The binder covers a broad surface of helices and loops on a mycothiol-dependent maleylpyruvate isomerase metal-binding domain-containing protein from Actinomycetes. Proline-bearing loops and hydrophobic helical patches share this surface with a number of charged side chains.

Target sequence: MRCRGRDDSIGRVETLARFGPQIDALEAFTRDRAVLLDLVRGLDADEWDRPTAAAPWRVRDVVAHMIGDDLNRLSRTRDGHSGPGPRAGEALTSFVHRINDEWVQVTQRTSPRVLTDLLALTSPQVLAMWGGLDPGVLTKAVSWAGPDPAPVWLDLARDFTEYWVHQQQIRDAIGRPDPGDPAVVHTVLDTFLRAVPHTLSAHPRPDGETLDITVDGAAGGRWTWRCDGQRWRWAQNPGTPGTLLAFPGPEPLWRLCVRMVEPAEARRSVTVSGDEALAAAAMQIVSIIR

Starting minibinder, 93 residues: GSAFSSLSDIARFMRQLSKTDPQEAKDFIEYLQKLLAADVNLSDDEKKAIEKFLEYYESGGDADFSDDPDSTPDDVKVIWDLMYDWFYQSSFF

Structure prediction before any mutation:
């Protein structure tokens, strides 16, 4: 009897080719959680009530939602405690909207000071939970990176970026954008770009063809993928690029990845060389679903 | 929860999903298959729960309100936790 689809000799090579080199996101997460807490502590009463692009949520509701994410992560992942499922006949999107809305509605009677205290309470618990896990262990998939089981370090990086994006929603709403620590922003971009092989899975190219993405600035870099055997894989030694998407900075890329801007709008700031159809396919990248 | 007291309940939800969002249903089933094939951090009992659900669902279980495959509460918890993490993570934040 044959082992179904698994070969130990290709497990480590397959993981690197599929997901790329490990992201050490815990340091970025720890730094950015401190930044988030400082931001929230500095909000005045008008800012707490300011509407956000995540309508109908105000700034206070985004903070409440992040607390809910912390509680859910601790309850489910650390403690093994499951919540109730969908009601009979409830569509998946309706279920997710309902559980998030229920939490936000419950917190309407909770003051900004108490919300701040709760976020400060849960933050070190979430970071400690992640810090206790083995980053190389394969676990649940990160769905926007594909259906393959993913290493813990990718799930950690994904979790970090969700809070980072919520921080940007707050900063946009109160008119105080912050370019951020380049190392933290680089970790965000690096995490989001782990979606590229899955994004291109329906767009195979001849063996050896490459796609590069570059991002200018201190947080930027260069990422390369190569198509081999109908699959896009991470390339460790980039050669001459076939198709190149050159982003002028981090913001057009990360806003695209989370659909704060649409692909057509983001495309206006990107310099493309090589195959335009492949570039258009890559611009469909989504690394957080709203 | 109250909506899921058996693997049959979960299978019924998945068949409804396959009618409205067929790619999402397909992706989740493929994900469960890949979990069994990979060297992931799952206990033997967790793997058995996934195998029991997949065998039931893929053989047409509960497409026409067929009998439950002798679910335990632990079986249901395993599949529901995987569904919650997959769909919550993939759909919204």
């Amino acid at each position: 009897m044959r082992c179904r689809g698994r070969d130990d000799s290709i497990g480590r090579v397959e993981t690197l080719a599929r997901f790329g080199p490990q992201i050490d996101a815990l340091e970025a997460f720890t730094r950015d959680r401190a930044v988030l807490l400082d931001l929230v502590r500095g909000l005045d009463a008008d800012e707490w009530d300011r509407p956000t692009a995540a309508a109908p949520w105000r700034v206070r509701d985004v903070v409440a939602h992040m607390i809910g994410d912390d509680l859910n992560r601790l309850s489910r992942t650390r403690d093994g405690h499951s919540g109730p499922g969908p009601r009979a006949g409830e569509a998946l999107t309706s279920f997710v909207h309902r559980i998030n809305d229920e939490w936000v509605q419950v917190t309407q009677r909770t003051s900004p000071r108490v919300l701040t205290d709760l976020l400060a309470l849960t933050s070190p618990q979430v970071l400690a939970m992640w810090g206790g896990l083995d980053p190389g262990v394969l676990t649940k998939a990160v769905s926007w990176a594909g259906p393959d089981p993913a290493p813990v370090w990718l799930d950690l990086a994904r979790d970090f970026t969700e809070y980072w994006v919520h921080q940007q929603q707050i900063r946009d709403a109160i008119g105080r954008p912050d370019p951020g620590d380049p190392a933290v922003v680089h970790t965000v971009l690096d995490t989001f770009l782990r979606a590229v092989p899955h994004t291109l899975s329906a767009h195979p190219r001849p063996d050896g063809e490459t796609l590069d993405i570059t991002v200018d600035g201190a947080a930027g870099g260069r990422w390369t993928w190569r198509c081999d055997g109908q699959r896009w894989r991470w390339a460790q030694n980039p050669g001459t690029p076939g198709t190149l998407l050159a982003f002028p900075g981090p913001e057009p890329l990360w806003r695209l990845c989370v659909r704060m801007v649409e692909p057509a709008e983001a495309r206006r700031s990107v310099t493309v060389s090589g195959d335009e159809a492949l570039a258009a396919a890559a611009m469909q990248i989504v690394s957080i679903i709203r | 929860g109250s909506a899921f007291s058996s693997l049959s309940d979960i299978a019924r939800f998945m068949r409804q999903l396959s009618k409205t969002d067929p790619q999402e249903a397909k992706d989740f089933i493929e994900y469960l298959q890949k979990l069994l094939a990979a060297d992931v951090n799952l206990s033997d009992d967790e793997k058995k729960a996934i195998e029991k659900f997949l065998e039931y669902y893929e053989s047409g279980g509960d497409a026409d309100f067929s009998d439950d495959p002798d679910s335990t509460p632990d079986d249901v918890k395993v599949i529901w936790d995987l569904m919650y993490d997959w769909f919550y993570q993939s759909s919204f934040f």

The binder's fourth helix supplies much of the interface, through residues including Trp80, Asp81, Tyr84, Asp85 and Tyr88. Its second helix meets the target between Lys140 and Pro149, and both terminal loops add contacts. All structures and outcomes here are computed rather than measured.

## Candidate 1: F93W

Basically, F93W leaves predicted binding where it was. The binder's last residue gives up target Val165, His166, Ile288 and Arg290, and the larger ring settles against Trp57, His97, Asn100 and Asp101. One berth seems about as good as the other, and the parent sequence stays.

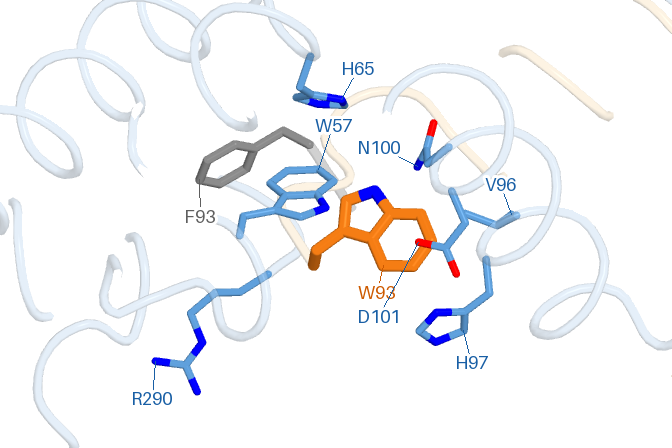
F93W near target Trp57, His97 and Asn100, with the old binder laid onto the new pose, the old side chain gray, the new one orange and target residues blue. Dashes in these pictures mark polar contacts in a single prediction; the text goes by what most predictions agree on, which may be fewer bonds.

## Candidate 2: F93Y

Carrying F93Y, the modelled complex appears as stable as that of the parent sequence. Tyrosine leaves the phenylalanine's partners and rests only on target His97, suggesting that the original contacts contribute little. Phe93 is retained.

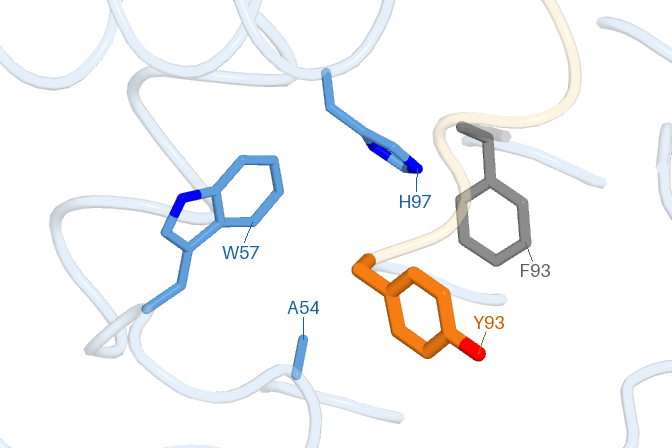
F93Y with target Ala54, Trp57 and His97, the old binder overlaid on the new pose.

## Candidate 3: Q89S

The Q89S mutant is predicted to be affinity-neutral. In the fourth helix, glutamine only grazes target Ala141 to Ser143, Asp155 and Arg158, while serine sits against Arg158. Shortening a loosely engaged polar side chain apparently costs little, but the mutation is not adopted.

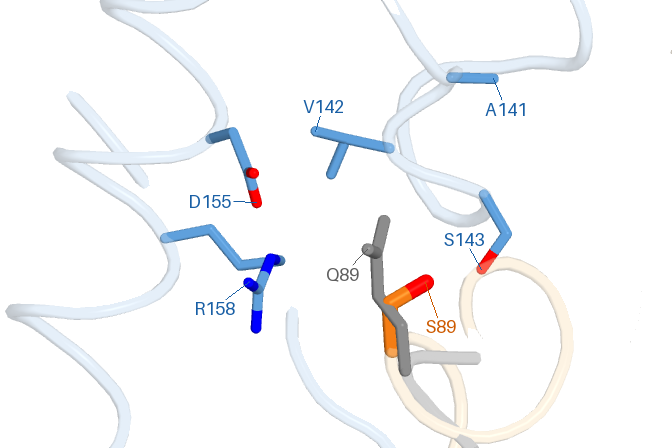
Q89S with target Ser143, Asp155 and Arg158.

## Candidate 4: F93K

F93K pushes computed binding neither up nor down. Lysine trades the ring's contacts for target Trp57 and hydrogen-bonds through its backbone to target Gln169. The terminus seems not to need an aromatic residue, and the parent sequence stands.

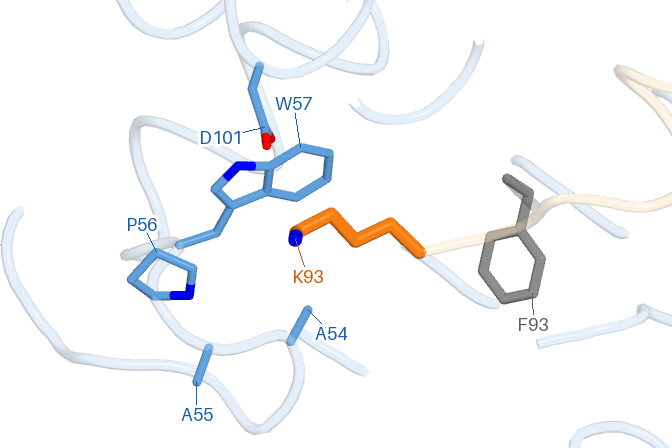
F93K with target Pro56, Trp57 and Asp101, the old binder overlaid on the new pose.

## Candidate 5: F87L

With F87L, the predicted complex looks less stable. Both side chains reach target Leu92 from the fourth helix. Elsewhere, binder Leu17 gains contact with that leucine, but binder Asp85 loses its salt bridge to target Lys140. The smaller side chain may let the helix settle differently, and Phe87 stays.

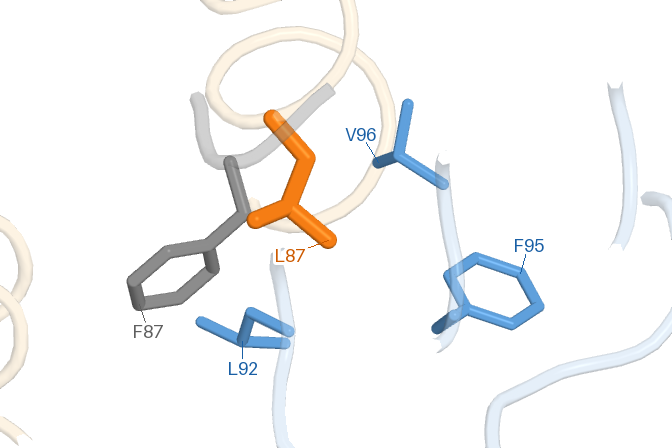
F87L with target Leu92, Phe95 and Val96.

## Candidate 6: F4L

The prediction classes F4L as affinity-enhancing. Leucine lies against target Pro86 just as phenylalanine does, but neighbouring binder Ala3 gains a backbone hydrogen bond to Pro86 and a contact with target Ala88. The smaller residue may let the two loops fit more closely, although binder Lys77 and Trp80 lose hydrogen bonds to the target backbone. F4L enters the parent sequence.

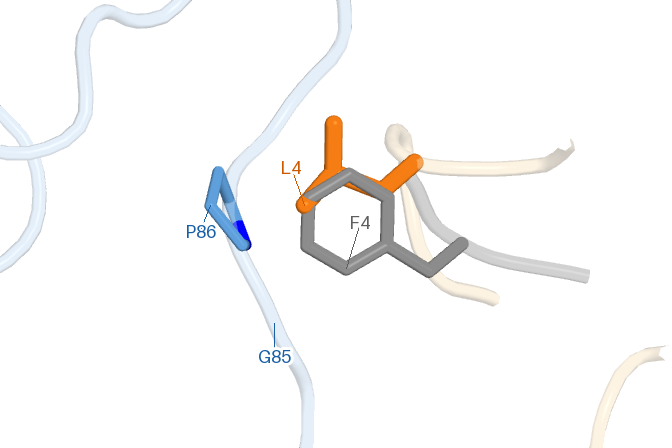
F4L with target Gly85 and Pro86.

## Candidate 7: E30Q

In essence, E30Q does not move predicted binding. Glutamate and glutamine both lean from the second helix onto target Pro147, a contact that presumably has little use for the charge. Glu30 is kept.

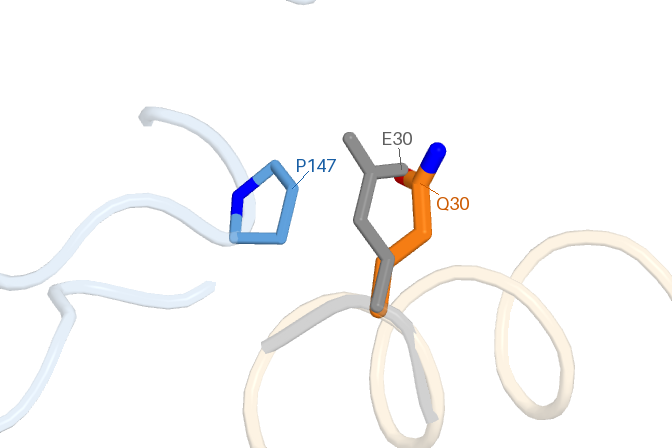
E30Q with target Pro147.

## Candidate 8: L82D

Carrying L82D, the modelled complex appears less stable than with the parent sequence. This fourth-helix leucine lies against target Lys140, whereas aspartate finds no steady partner, despite its complementary charge. Hydrogen bonds from binder Ala3 and Tyr31 to the target backbone also disappear. The lysine may be offering its hydrocarbon stem here, which would suit leucine, and Leu82 remains.

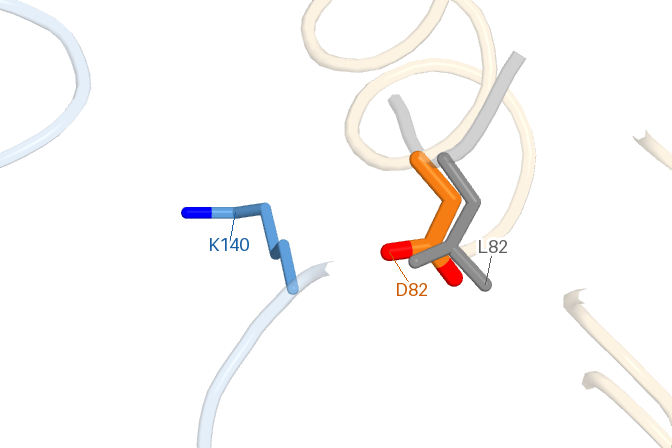
L82D with target Lys140.

## Candidate 9: L35F

L35F is predicted to be affinity-reducing. Leucine, in the second helix, just brushes target Pro149, while phenylalanine reaches target Lys140. Binder Tyr31 then loses its hydrogen bond to target Ala141, and binder Val40 leaves Pro149. The added bulk probably displaces useful neighbours, and the mutation is dropped.

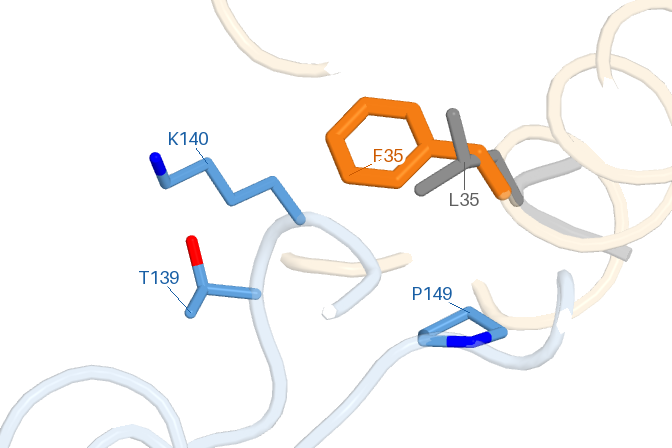
L35F with target Thr139, Lys140 and Pro149.

## Candidate 10: A3K

Basically, A3K leaves expected binding level. Alanine has a backbone hydrogen bond to target Pro86 and touches Arg87 and Ala88, while lysine holds no lasting contact. That loss passes unpenalized, which cautions against explaining F4L by these contacts alone. Ala3 stays.

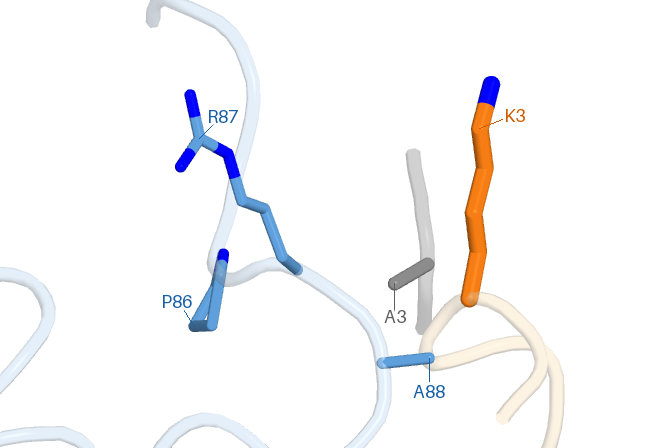
A3K with target Pro86, Arg87 and Ala88.

## Candidate 11: F92L

With F92L, the computed complex seems as stable as before. In this parent sequence, the tail's Phe92 only skims target Trp57, Asn100 and His166, whereas leucine nestles against Val165, His166 and Ile288. At the binder's other end, Ala3 loses its hold on target Pro86 and Arg87. The extra tail contacts bring no net gain, and Phe92 is kept.

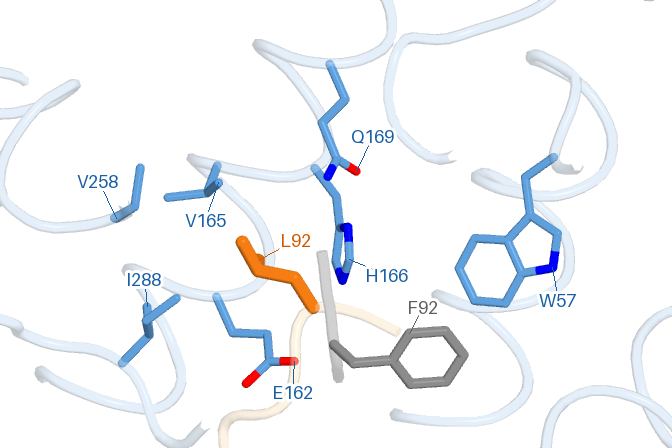
F92L with target Val165, His166 and Ile288.

## Candidate 12: F13H

The F13H mutant comes out affinity-neutral in the prediction. Phenylalanine in the first helix rests on target Leu92, which the more polar histidine hardly reaches. Binder Phe87 also loses that leucine, so this patch seems to tolerate some loosening. The parent sequence is unchanged.

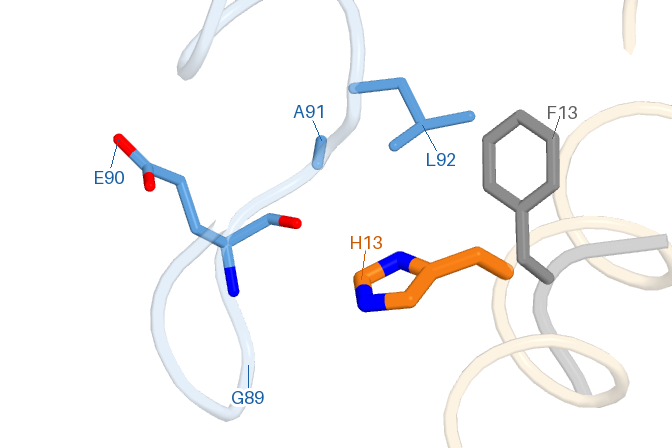
F13H with target Glu90, Ala91 and Leu92.

## Candidate 13: Q89F

Q89F pushes predicted binding upward. Glutamine, which in this parent sequence contacts target Arg158 and Ile289, gives way to a ring against target Arg73. Binder Tyr88 gains contacts with target Ile99 and Asn100, and binder Phe13 with target Pro86. Aromatic faces pair well with arginine, which may explain a gain that serine did not offer earlier. Q89F joins F4L in the parent sequence.

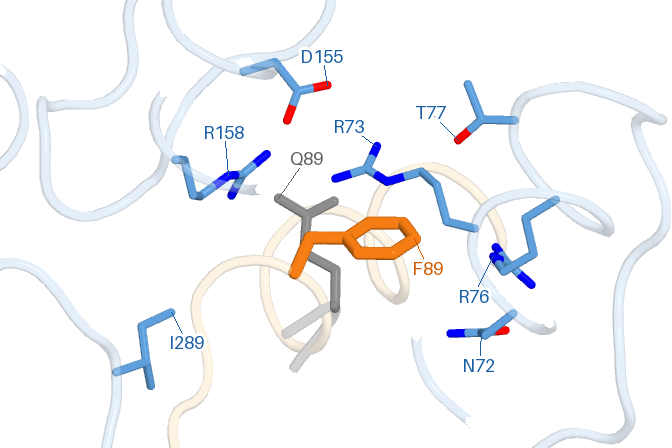
Q89F with target Arg73, Arg158 and Ile289.

## Candidate 14: Y31F

Carrying Y31F, the modelled complex appears far less stable. The ring still meets target Lys140, Ala141 and Pro147, but without the hydroxyl its hydrogen bond to the Ala141 backbone is gone. Binder Trp86 also loses its backbone hydrogen bond to target Ser143. The hydroxyl probably holds this stretch of the target in register, and Tyr31 stays.

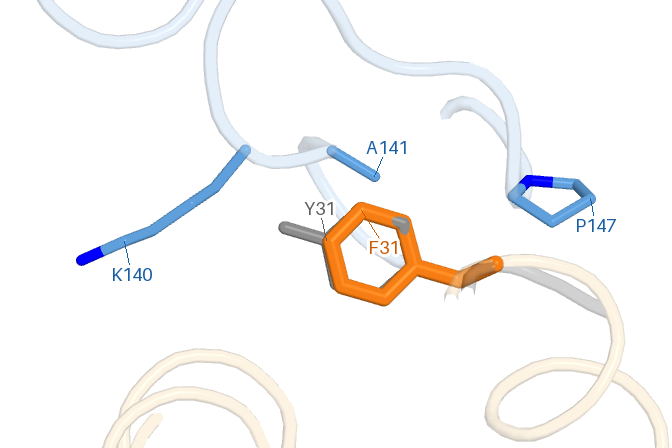
Y31F with target Lys140, Ala141 and Pro147.

## Candidate 15: F92S

The prediction classes F92S as affinity-reducing. Phe92 is by now seated among target Val165, His166, Gln169, Met260 and Ile288, with a backbone hydrogen bond to Ile289. Serine makes only glancing contacts with target His65, Glu162 and His166, and binder Ser90 loses its hydrogen bond to target Arg158. Given leucine's neutral result in the previous parent sequence, hydrophobic bulk may matter more than aromaticity. Phe92 remains.

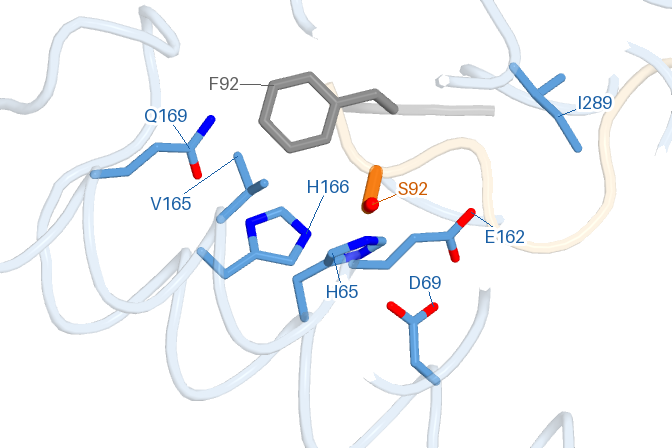
F92S with target Glu162, Val165, His166 and Ile289.

## Candidate 16: D39M

Basically, D39M pushes computed binding downward. This loop aspartate forms a salt bridge with target Arg4, while methionine merely lies against target Arg6. An acid likely suits this arginine-rich segment better, and the mutation is not kept.

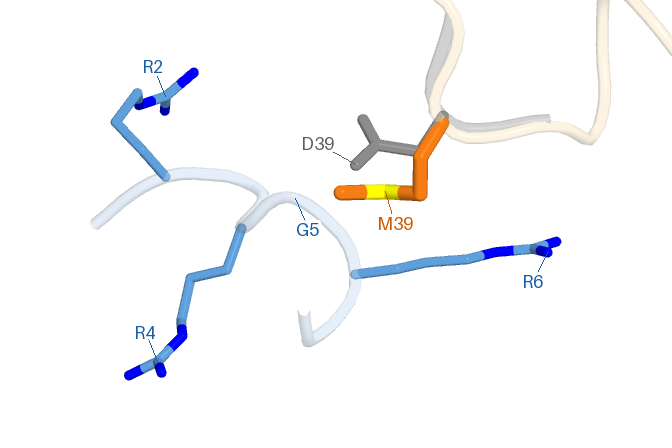
D39M with target Arg2, Arg4 and Arg6.

## What the predictions favor

The best design carries F4L and Q89F. It is predicted to bind far better than the starting design, and its interface is modelled with confidence.

Final sequence: GSALSSLSDIARFMRQLSKTDPQEAKDFIEYLQKLLAADVNLSDDEKKAIEKFLEYYESGGDADFSDDPDSTPDDVKVIWDLMYDWFYFSSFF

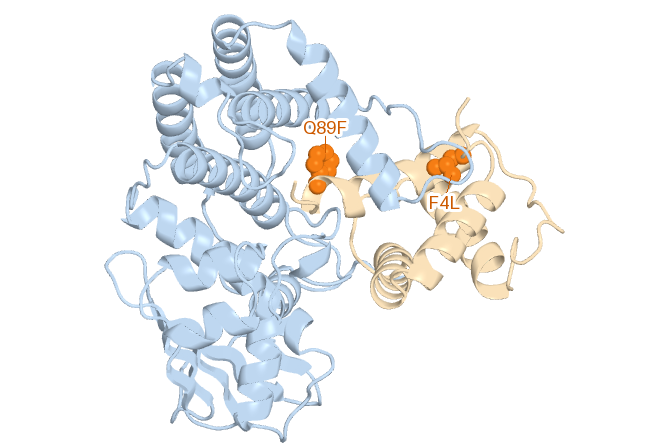
The whole final complex, with the target pale blue, the binder pale orange and the F4L and Q89F side chains as orange spheres.

The predictions favor an aromatic-rich fourth helix, with phenylalanine at binder position 87 and another at 89 against target Arg73. Binder Trp80, Tyr84, Trp86 and Tyr88 add extensive contacts, and Asp81 and Asp85 pair with target Arg76, though no mutation tests these six. The sharpest preference is for tyrosine at 31, whose hydroxyl reaches the target backbone. Around this core, the models prefer leucine over phenylalanine at binder positions 4 and 35, an acid at 39, leucine at 82 and a sizeable hydrophobic residue at 92.

Binder positions 3, 13, 30 and 93 tolerate the substitutions tried. For predicted affinity, the changes to avoid are removing the hydroxyl at 31, adding bulk at 35, losing the charge at 39, placing an acid at 82, shrinking the ring at 87 to leucine, and leaving a small polar residue at 92.